Scientist: The target is the PvuRts1 I-like SET and RING associated domain-containing protein from Clostridium perfringens: MGNSVKYGIKRNCGDIDSNIRFKYIYEVCNSFGKNYKGFQRGYCNLPFEEEYALWFPKFYENSIWKNELRDNKKFIFEKFIGDLSKSLEMLEDNIAKHRAKRVVFTKKNGMYEFIGIYEIQPEMSRKEGCSVYKRINETIEKIND

The starting antibody Fv, numbered sequentially along its heavy (H:) and light (L:) chains, is: VH: QVQLQESGPGLVKPSETLSLTCTVSGFSLSGYFWHWVRQAPGKGLEWLGVISYEGKTLYNTPFTSRLTISVDTSKNQFSLKLSSVTAADTAVYYCARLYGKYIDHWGQGTLVTVSS VL: EIVLTQSPDFQSVTPKEKVTITCRASQSVTVDLHWYQQKPDQSPKLLIKHATFLASGIPSRFSGSGSGTDFTLTINSLEAEDAATYYCQQSDSLEFTFGQGTKLEIK

Co-folded model of the target and the binder:
């Protein structure tokens, strides 16, 4: 129950916390200003950073998604494979309707760790037939209240 | 083909516990969120709650004290218990799968009547 | 809680006519607003996802528009089989809410 540490998108050269870890998705979301009562899914719009969302991809293939880190973590490829007839719809959803910039945490050894801020690349995504995200920032700002 | 099927008693007495099970076939529970939604006769859809395949739950606020949702991954099932029922709990109960941010599969629904 | 208010509650319409149904959210849901069709004695069926995208197998006479708080479902050239109740639903969080529904009947 200790103090919640709040985080935000770096606006100036402030403090950097490269060792940000949380046990649960909703804790990450709440540290960025959400007020969820319990568990949440792996995507959450940030309340104060309108161009950004939090994203919690799994980098292994499951029955519906294939997510890959490529080029030394410079890119994330997200391919919908659960129903291939829906692939174009899911891609255009991400490009047109979801927030373009993603603050990404991934689960490692039971904890969610920050791995970068990524931005969707619409033209490259359409050429590849899947969502392609380029890393635009490797840090986030720690905001003590 | 993914199919969801609700099962349980169609008649429950007032003050007792309504108990339903959703059996999922053609697909594993793993990786998804599983919802319960109900619809009173002639009325709209009412969200009850959600469970993750790992057993985490979130309930609609009016039902927090009466509702329990559970999951049994070995049977590929998840269940609903609603205690202290009244005639106002008479409804068709649906189980549903969340796919990303929308429900892509609904069960057939089962009518539960609360009557003496 | 995010309240979704649909309009109208009920509409009687003639085949081939254009039908418009609205959904207003009490706070922004960005584009996390989905439409479901429910025919009598059937389960709901996904119609429109993310405000504007048709679900697989849905006829092109259906369309959705809007973002934020104001959303519209449109049926261009209504068919007899479109007689149903239509619901909007938001998924800004796992704590879903539905609109109260709009019932369409064919004259």
């Amino acid at each position: 129950m200790g103090n919640s540490v709040k985080y935000g998108i770096k606006r100036n050269c402030g403090d950097i916390d490269s060792n940000i870890r949380f046990k649960y998705i909703y804790e990450v979301c709440n540290s960025f200003g959400k007020n969820y009562k319990g568990f949440q899914r792996g995507y959450c719009n940030l309340p104060f950073e309108e161009e950004y969302a939090l994203w919690f991809p799994k980098f292994y293939e499951n029955s519906i998604w294939k997510n890959e880190l490529r080029d030394n973590k410079k890119f994330i490829f997200e391919k919908f494979i659960g129903d291939l007839s829906k692939s174009l719809e899911m891609l255009e959803d991400n490009i047109a309707k979801h927030r373009a910039k993603r603050v990404v945490f991934t689960k490692k050894n039971g904890m969610y760790e920050f791995i970068g801020i990524y931005e969707i690349q619409p033209e490259m995504s359409r050429k590849e037939g899947c969502s392609v995200y380029k890393r635009i920032n490797e840090t986030i700002e720690k905001i003590n209240d | 083909q993914v199919q969801l099927q609700e099962s349980g008693p169609g008649l429950v007495k007032p003050s007792e516990t309504l108990s339903l099970t959703c059996t999922v076939s053609g697909f594993s529970l793993s990786g998804y969120f599983w919802h319960w939604v109900r619809q009173a006769p002639g009325k709209g859809l009412e969200w009850l709650g959600v469970i993750s395949y790992e057993g985490k739950t979130l309930y609609n606020t009016p039902f927090t004290s009466r509702l329990t949702i559970s999951v049994d991954t070995s049977k590929n099932q998840f269940s609903l218990k609603l205690s202290s029922v009244t005639a106002a709990d008479t409804a068709v109960y649906y189980c549903a799968r969340l796919y990303g941010k929308y429900i892509d599969h609904w069960g057939q629904g089962t009518l539960v009547t609360v009557s003496s | 809680e995010i309240v979704l208010t649909q309009s109208p509650d009920f509409q009687s319409v003639t085949p081939k006519e254009k039908v418009t149904i609205t959904c207003r959210a009490s706070q922004s849901v960005t584009v996390d607003l989905h439409w479901y069709q429910q025919k009598p004695d059937q389960s709901p069926k996904l119609l429109i996802k993310h405000a504007t995208f048709l679900a697989s197998g849905i006829p092109s006479r259906f369309s959705g528009s809007g973002s934020g708080t104001d959303f519209t479902l449109t049926i261009n050239s209504l068919e007899a089989e479109d007689a149903a109740t239509y619901y909007c639903q938001q998924s800004d969080s796992l704590e879903f809410t539905f609109g109260q529904g709009t019932k369409l009947e064919i004259k």

Colleague: All structures and binding effects here are computed with a model rather than measured.

Scientist: What does H:F33Y+H:L58K+L:L54P+L:L94S do?

Colleague: H:F33 rests against the target's F39 and R41, H:L58 against F39, and L:L94 against F39 and Q40, while L:L54 has no steady partner. The mutant is predicted to bind more weakly, so the start remains our reference. No reliable pose emerges, and no single mutation can be blamed.

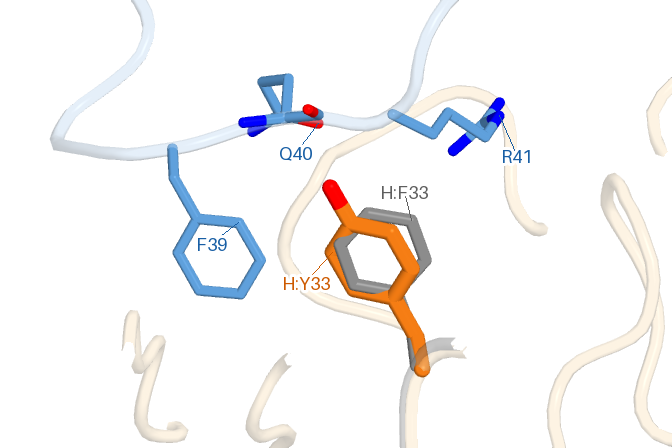
H:F33Y overlaid on the reference pose, with the old side chain gray, the new one orange, and target F39, Q40 and R41 blue. Throughout, dashed lines are the polar contacts of just the one model drawn; the description keeps to bonds found in a majority of the models.

Scientist: And L:S91W?

Colleague: L:S91 makes a backbone hydrogen bond with target R41. The mutation is computed to be unfavorable. Its pose is uncertain, though tryptophan may be too bulky here.

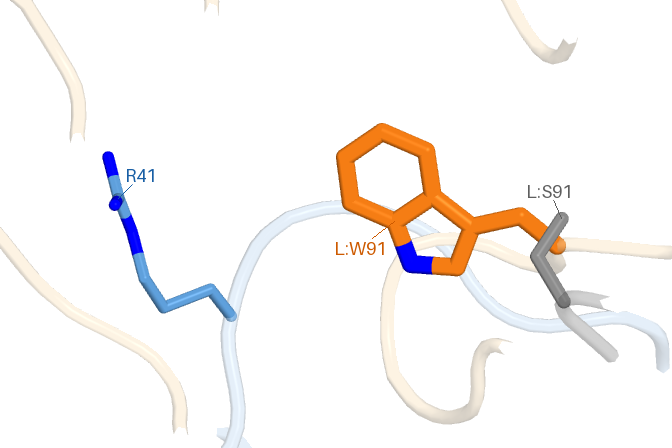
L:S91W beside target R41.

Scientist: How about L:H50Q+L:D92W?

Colleague: L:H50 grazes target K97, and L:D92 forms a salt bridge with K34. This pair comes out behind in the prediction. It cannot be placed reliably, but losing the charge pair plausibly contributes.

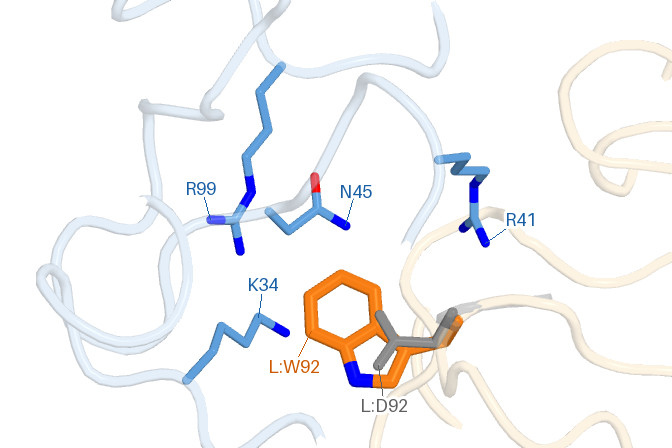
L:D92W overlaid on the reference pose near target K34, R41 and N45.

Scientist: What happens with H:L98E?

Colleague: H:L98 has no consistent target contact. The modelled interface improves greatly, and this becomes the reference. H:E98 forms a salt bridge with target R41, and H:E54 gains another with K58. The likely benefit is that an idle side chain now complements the arginine's positive charge.

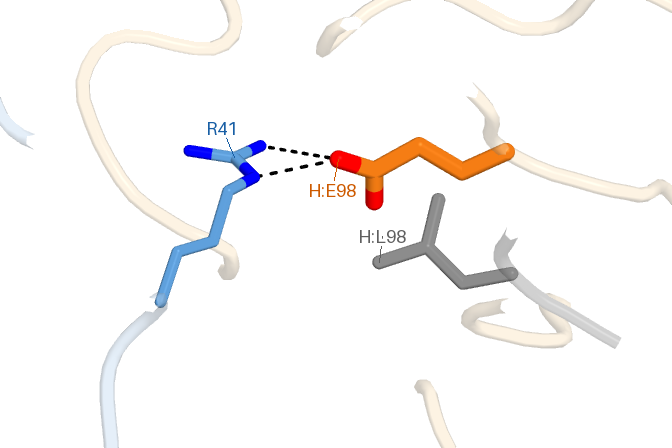
H:L98E beside target R41.

Scientist: From there, what about H:Y99I+L:V31D?

Colleague: H:Y99 lies against target W65 and M90, while L:V31 only brushes N45. The pair is expected to enhance affinity and is carried forward. H:I99 packs against F80 and M90, and L:D31 hydrogen-bonds to N45. H:Y102 and H:D104 also engage K86, although L:S91 and L:S93 lose contacts. A better hydrophobic fit, the new polar bonds, or both could be responsible.

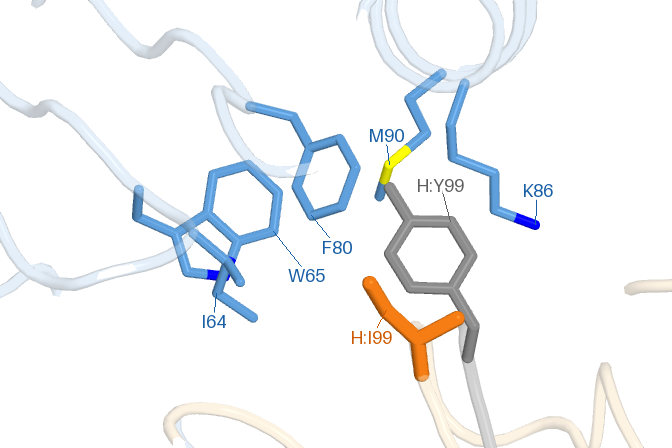
H:Y99I among target W65, F80 and M90.

Scientist: How does L:T30H+L:D32Y+L:F53E+L:D92L fare?

Colleague: L:T30 and L:D32 hydrogen-bond to target N45, L:F53 covers D93, A96 and K97, and L:D92 engages K34 and Y36. Predicted binding is far weaker, with no dependable pose. Larger rings may crowd N45, glutamate may repel D93, and leucine cannot form the K34 salt bridge, but these effects cannot be separated.

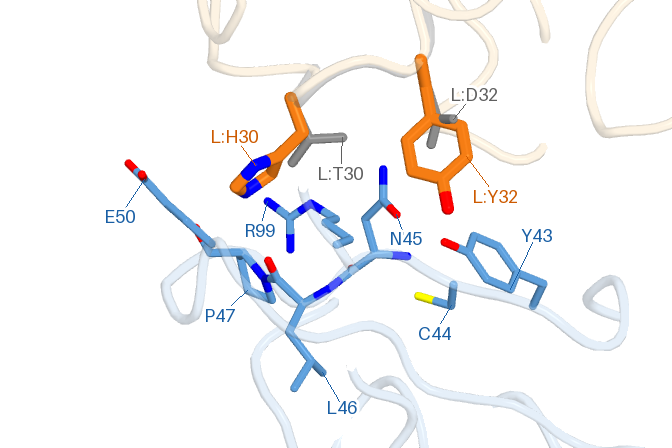
L:T30H+L:D32Y overlaid on the reference pose near target Y43, N45 and L46.

Scientist: And H:S30N+H:L58K+L:F53L+L:L94D?

Colleague: H:S30 hydrogen-bonds to target S63, H:L58 touches F39, L:F53 covers D93, A96 and K97, and L:L94 now meets Y36, G38 and Q40. The mutant is predicted to bind more tightly and becomes the reference. L:D94 stays against Y36 and hydrogen-bonds to Q40 and the K37 backbone. H:K58 adds a bond to the F39 backbone, despite sitting near positive R41. H:N30 keeps only the backbone bond to S63, and L:L53 only the D93 contact. The new bonds along this loop may outweigh those losses.

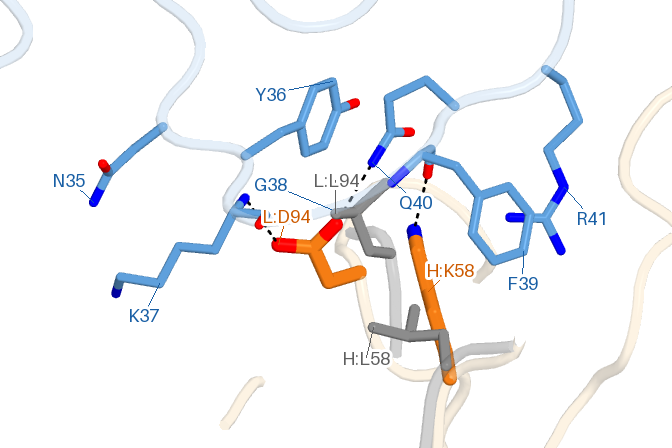
L:L94D+H:L58K along the target loop from N35 to R41.

Scientist: What comes of H:K56F+H:I99F+L:D92I+L:D94Q?

Colleague: H:K56 touches target F39, and H:I99 touches F80 and M90. L:D92 engages K34 and Y36, and L:D94 meets Y36, K37 and Q40. The modelled interface deteriorates. H:F56 retains F39, H:F99 additionally reaches W65 and K86, and L:Q94 bonds to the loop backbone. However, L:I92 gives up the K34 salt bridge, and hydrogen bonds from L:D94 to Q40 and H:K58 to F39 disappear. Extra packing apparently fails to compensate.

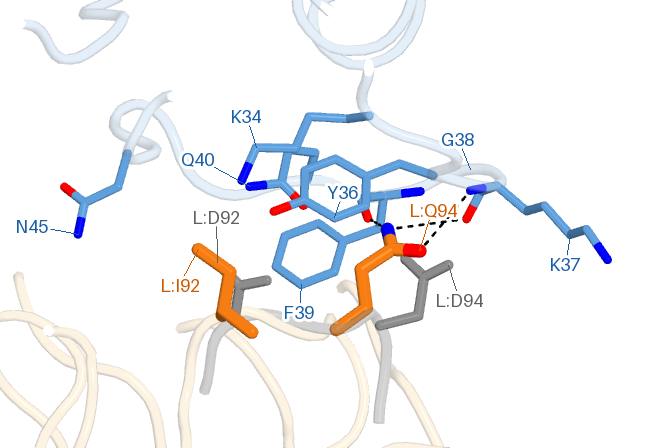
L:D94Q+L:D92I near target K34, Y36, K37 and Q40.

Scientist: What about L:D94E alone?

Colleague: Again, L:D94 contacts target Y36, K37 and Q40. The prediction is essentially unchanged, so aspartate stays. Glutamate adds bonds to the G38 and F39 backbone while H:K58 loses its own to F39, perhaps an even trade.

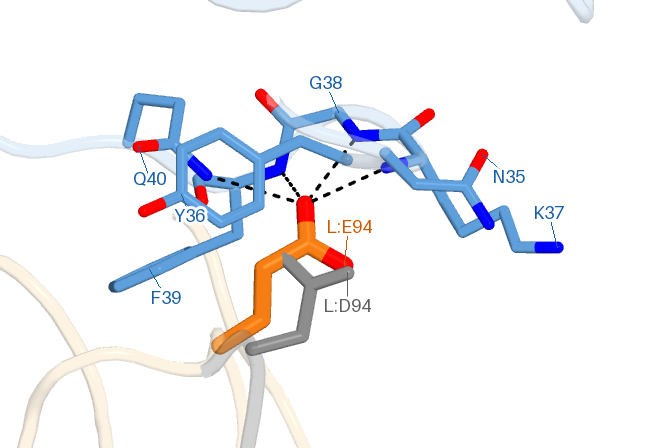
L:D94E beside target residues N35 through Q40.

Scientist: And H:F33W+H:D104Y?

Colleague: H:F33 sits against target F39 and R41, and H:D104 pairs with K86. These mutations are expected to reduce affinity. H:W33 keeps only R41, H:Y104 replaces the salt bridge with packing, and H:Y102 loses its K86 bond. A looser hold on F39 and K86 probably outweighs new contacts with D83.

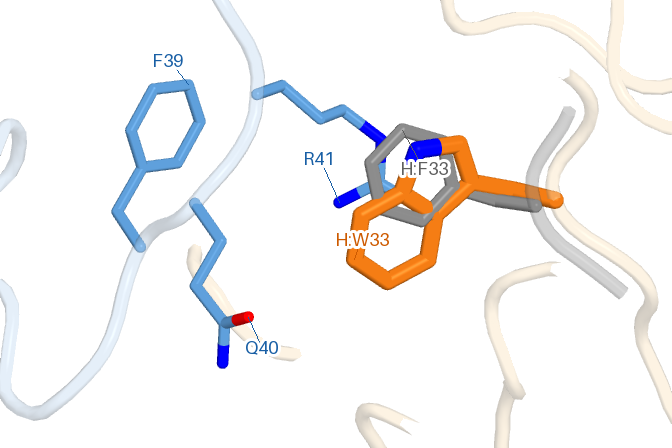
H:F33W beside target F39, Q40 and R41.

Scientist: Where does H:V50D+H:K56W+L:K49N+L:L53V land?

Colleague: H:V50 skims target F39 and R41, H:K56 touches F39, L:K49 forms salt bridges with E89 and D93, and L:L53 rests on D93. The mutant comes out far behind in the prediction. H:D50 gains a salt bridge with R41, and H:W56 and L:V53 maintain packing, but L:N49 scarcely reaches the helix and H:Y102 releases K86. Losing the helix's polar contacts is a plausible cause, though no mutation is isolated.

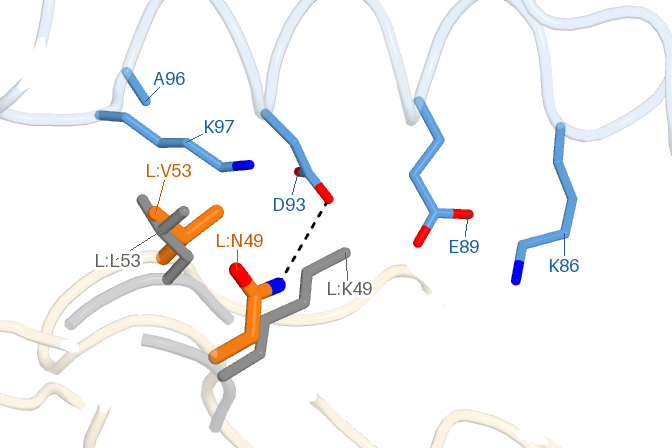
L:K49N+L:L53V facing target E89, D93, A96 and K97.

Scientist: What does H:Y102F+L:K49R do?

Colleague: H:Y102 hydrogen-bonds to target K86, and L:K49 bridges E89 and D93. The combination is computed to be unfavorable. Lacking the hydroxyl, H:F102 has no steady contact, and L:R49 pairs only with D93. Either loss could matter, even though both substitutions are conservative.

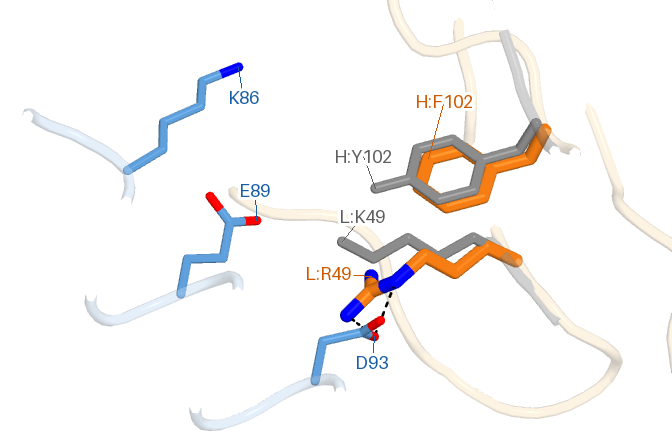
L:K49R+H:Y102F near target K86, E89 and D93.

Scientist: How about H:N30S+H:F33Y+L:D92E+L:D94K?

Colleague: H:N30 bonds to target S63, H:F33 meets F39 and R41, L:D92 engages K34 and Y36, and L:D94 contacts Y36, K37 and Q40. Weaker binding is predicted. H:Y33 and L:E92 keep their partners, but H:S30 loses S63, and L:K94 shifts to F39, which H:K58 releases. Another positive charge may suit this basic loop poorly, although the other mutations could contribute.

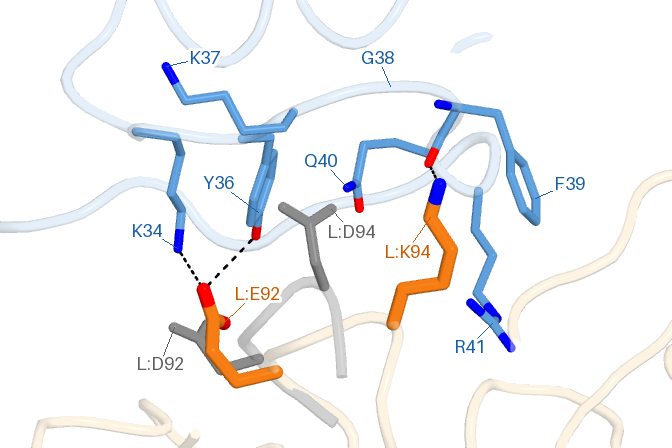
L:D94K+L:D92E near target K34, Y36, F39 and Q40.

Scientist: And H:H35F+H:E54K+H:T57R+L:D31T?

Colleague: H:H35, H:E54 and H:T57 only graze target R41, K58 and F39, respectively, while L:D31 hydrogen-bonds to N45. The mutant comes out about level in the prediction, so the reference stands. H:F35 and H:R57 remain marginal, and L:T31 preserves the N45 bond. H:K54 pairs with E61 but approaches positive K58. Elsewhere, a bond to Y43 appears while H:Y102 and L:D32 lose theirs, so gains and losses may cancel.

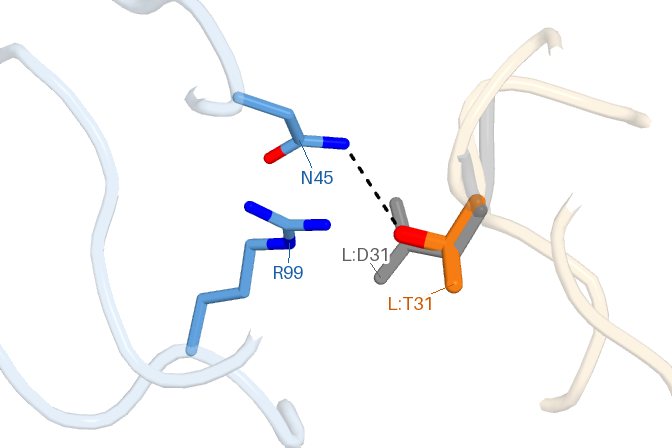
L:D31T beside target N45 and R99.

Scientist: Which design is best overall?

Colleague: The one carrying H:S30N+H:L58K+H:L98E+H:Y99I+L:V31D+L:F53L+L:L94D, predicted to bind far more tightly than the start: VH: QVQLQESGPGLVKPSETLSLTCTVSGFSLNGYFWHWVRQAPGKGLEWLGVISYEGKTKYNTPFTSRLTISVDTSKNQFSLKLSSVTAADTAVYYCAREIGKYIDHWGQGTLVTVSS VL: EIVLTQSPDFQSVTPKEKVTITCRASQSVTDDLHWYQQKPDQSPKLLIKHATLLASGIPSRFSGSGSGTDFTLTINSLEAEDAATYYCQQSDSDEFTFGQGTKLEIK

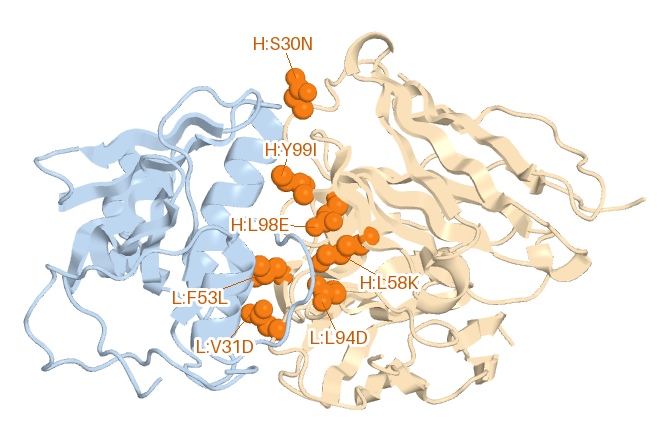
The final complex, with the target pale blue, the binder pale orange, and side chains that differ from the start as orange spheres.

Scientist: So what does this target want from a binder?

Colleague: The predictions most clearly favor an acid, H:E98, facing target R41. Mostly from combined mutations, they also favor L:D92 opposite K34, H:D104 and the H:Y102 hydroxyl at K86, and L:K49 between E89 and D93. Either L:D94 or L:E94 suits the loop from Y36 to Q40, while small polar residues at L:30 through L:32 suit N45. Hydrophobic packing comes from H:F33 on F39 and H:I99 on F80 and M90. The predictions argue against tryptophan at L:91, and against combinations that exchange salt bridges for neutral side chains or put large rings beside N45.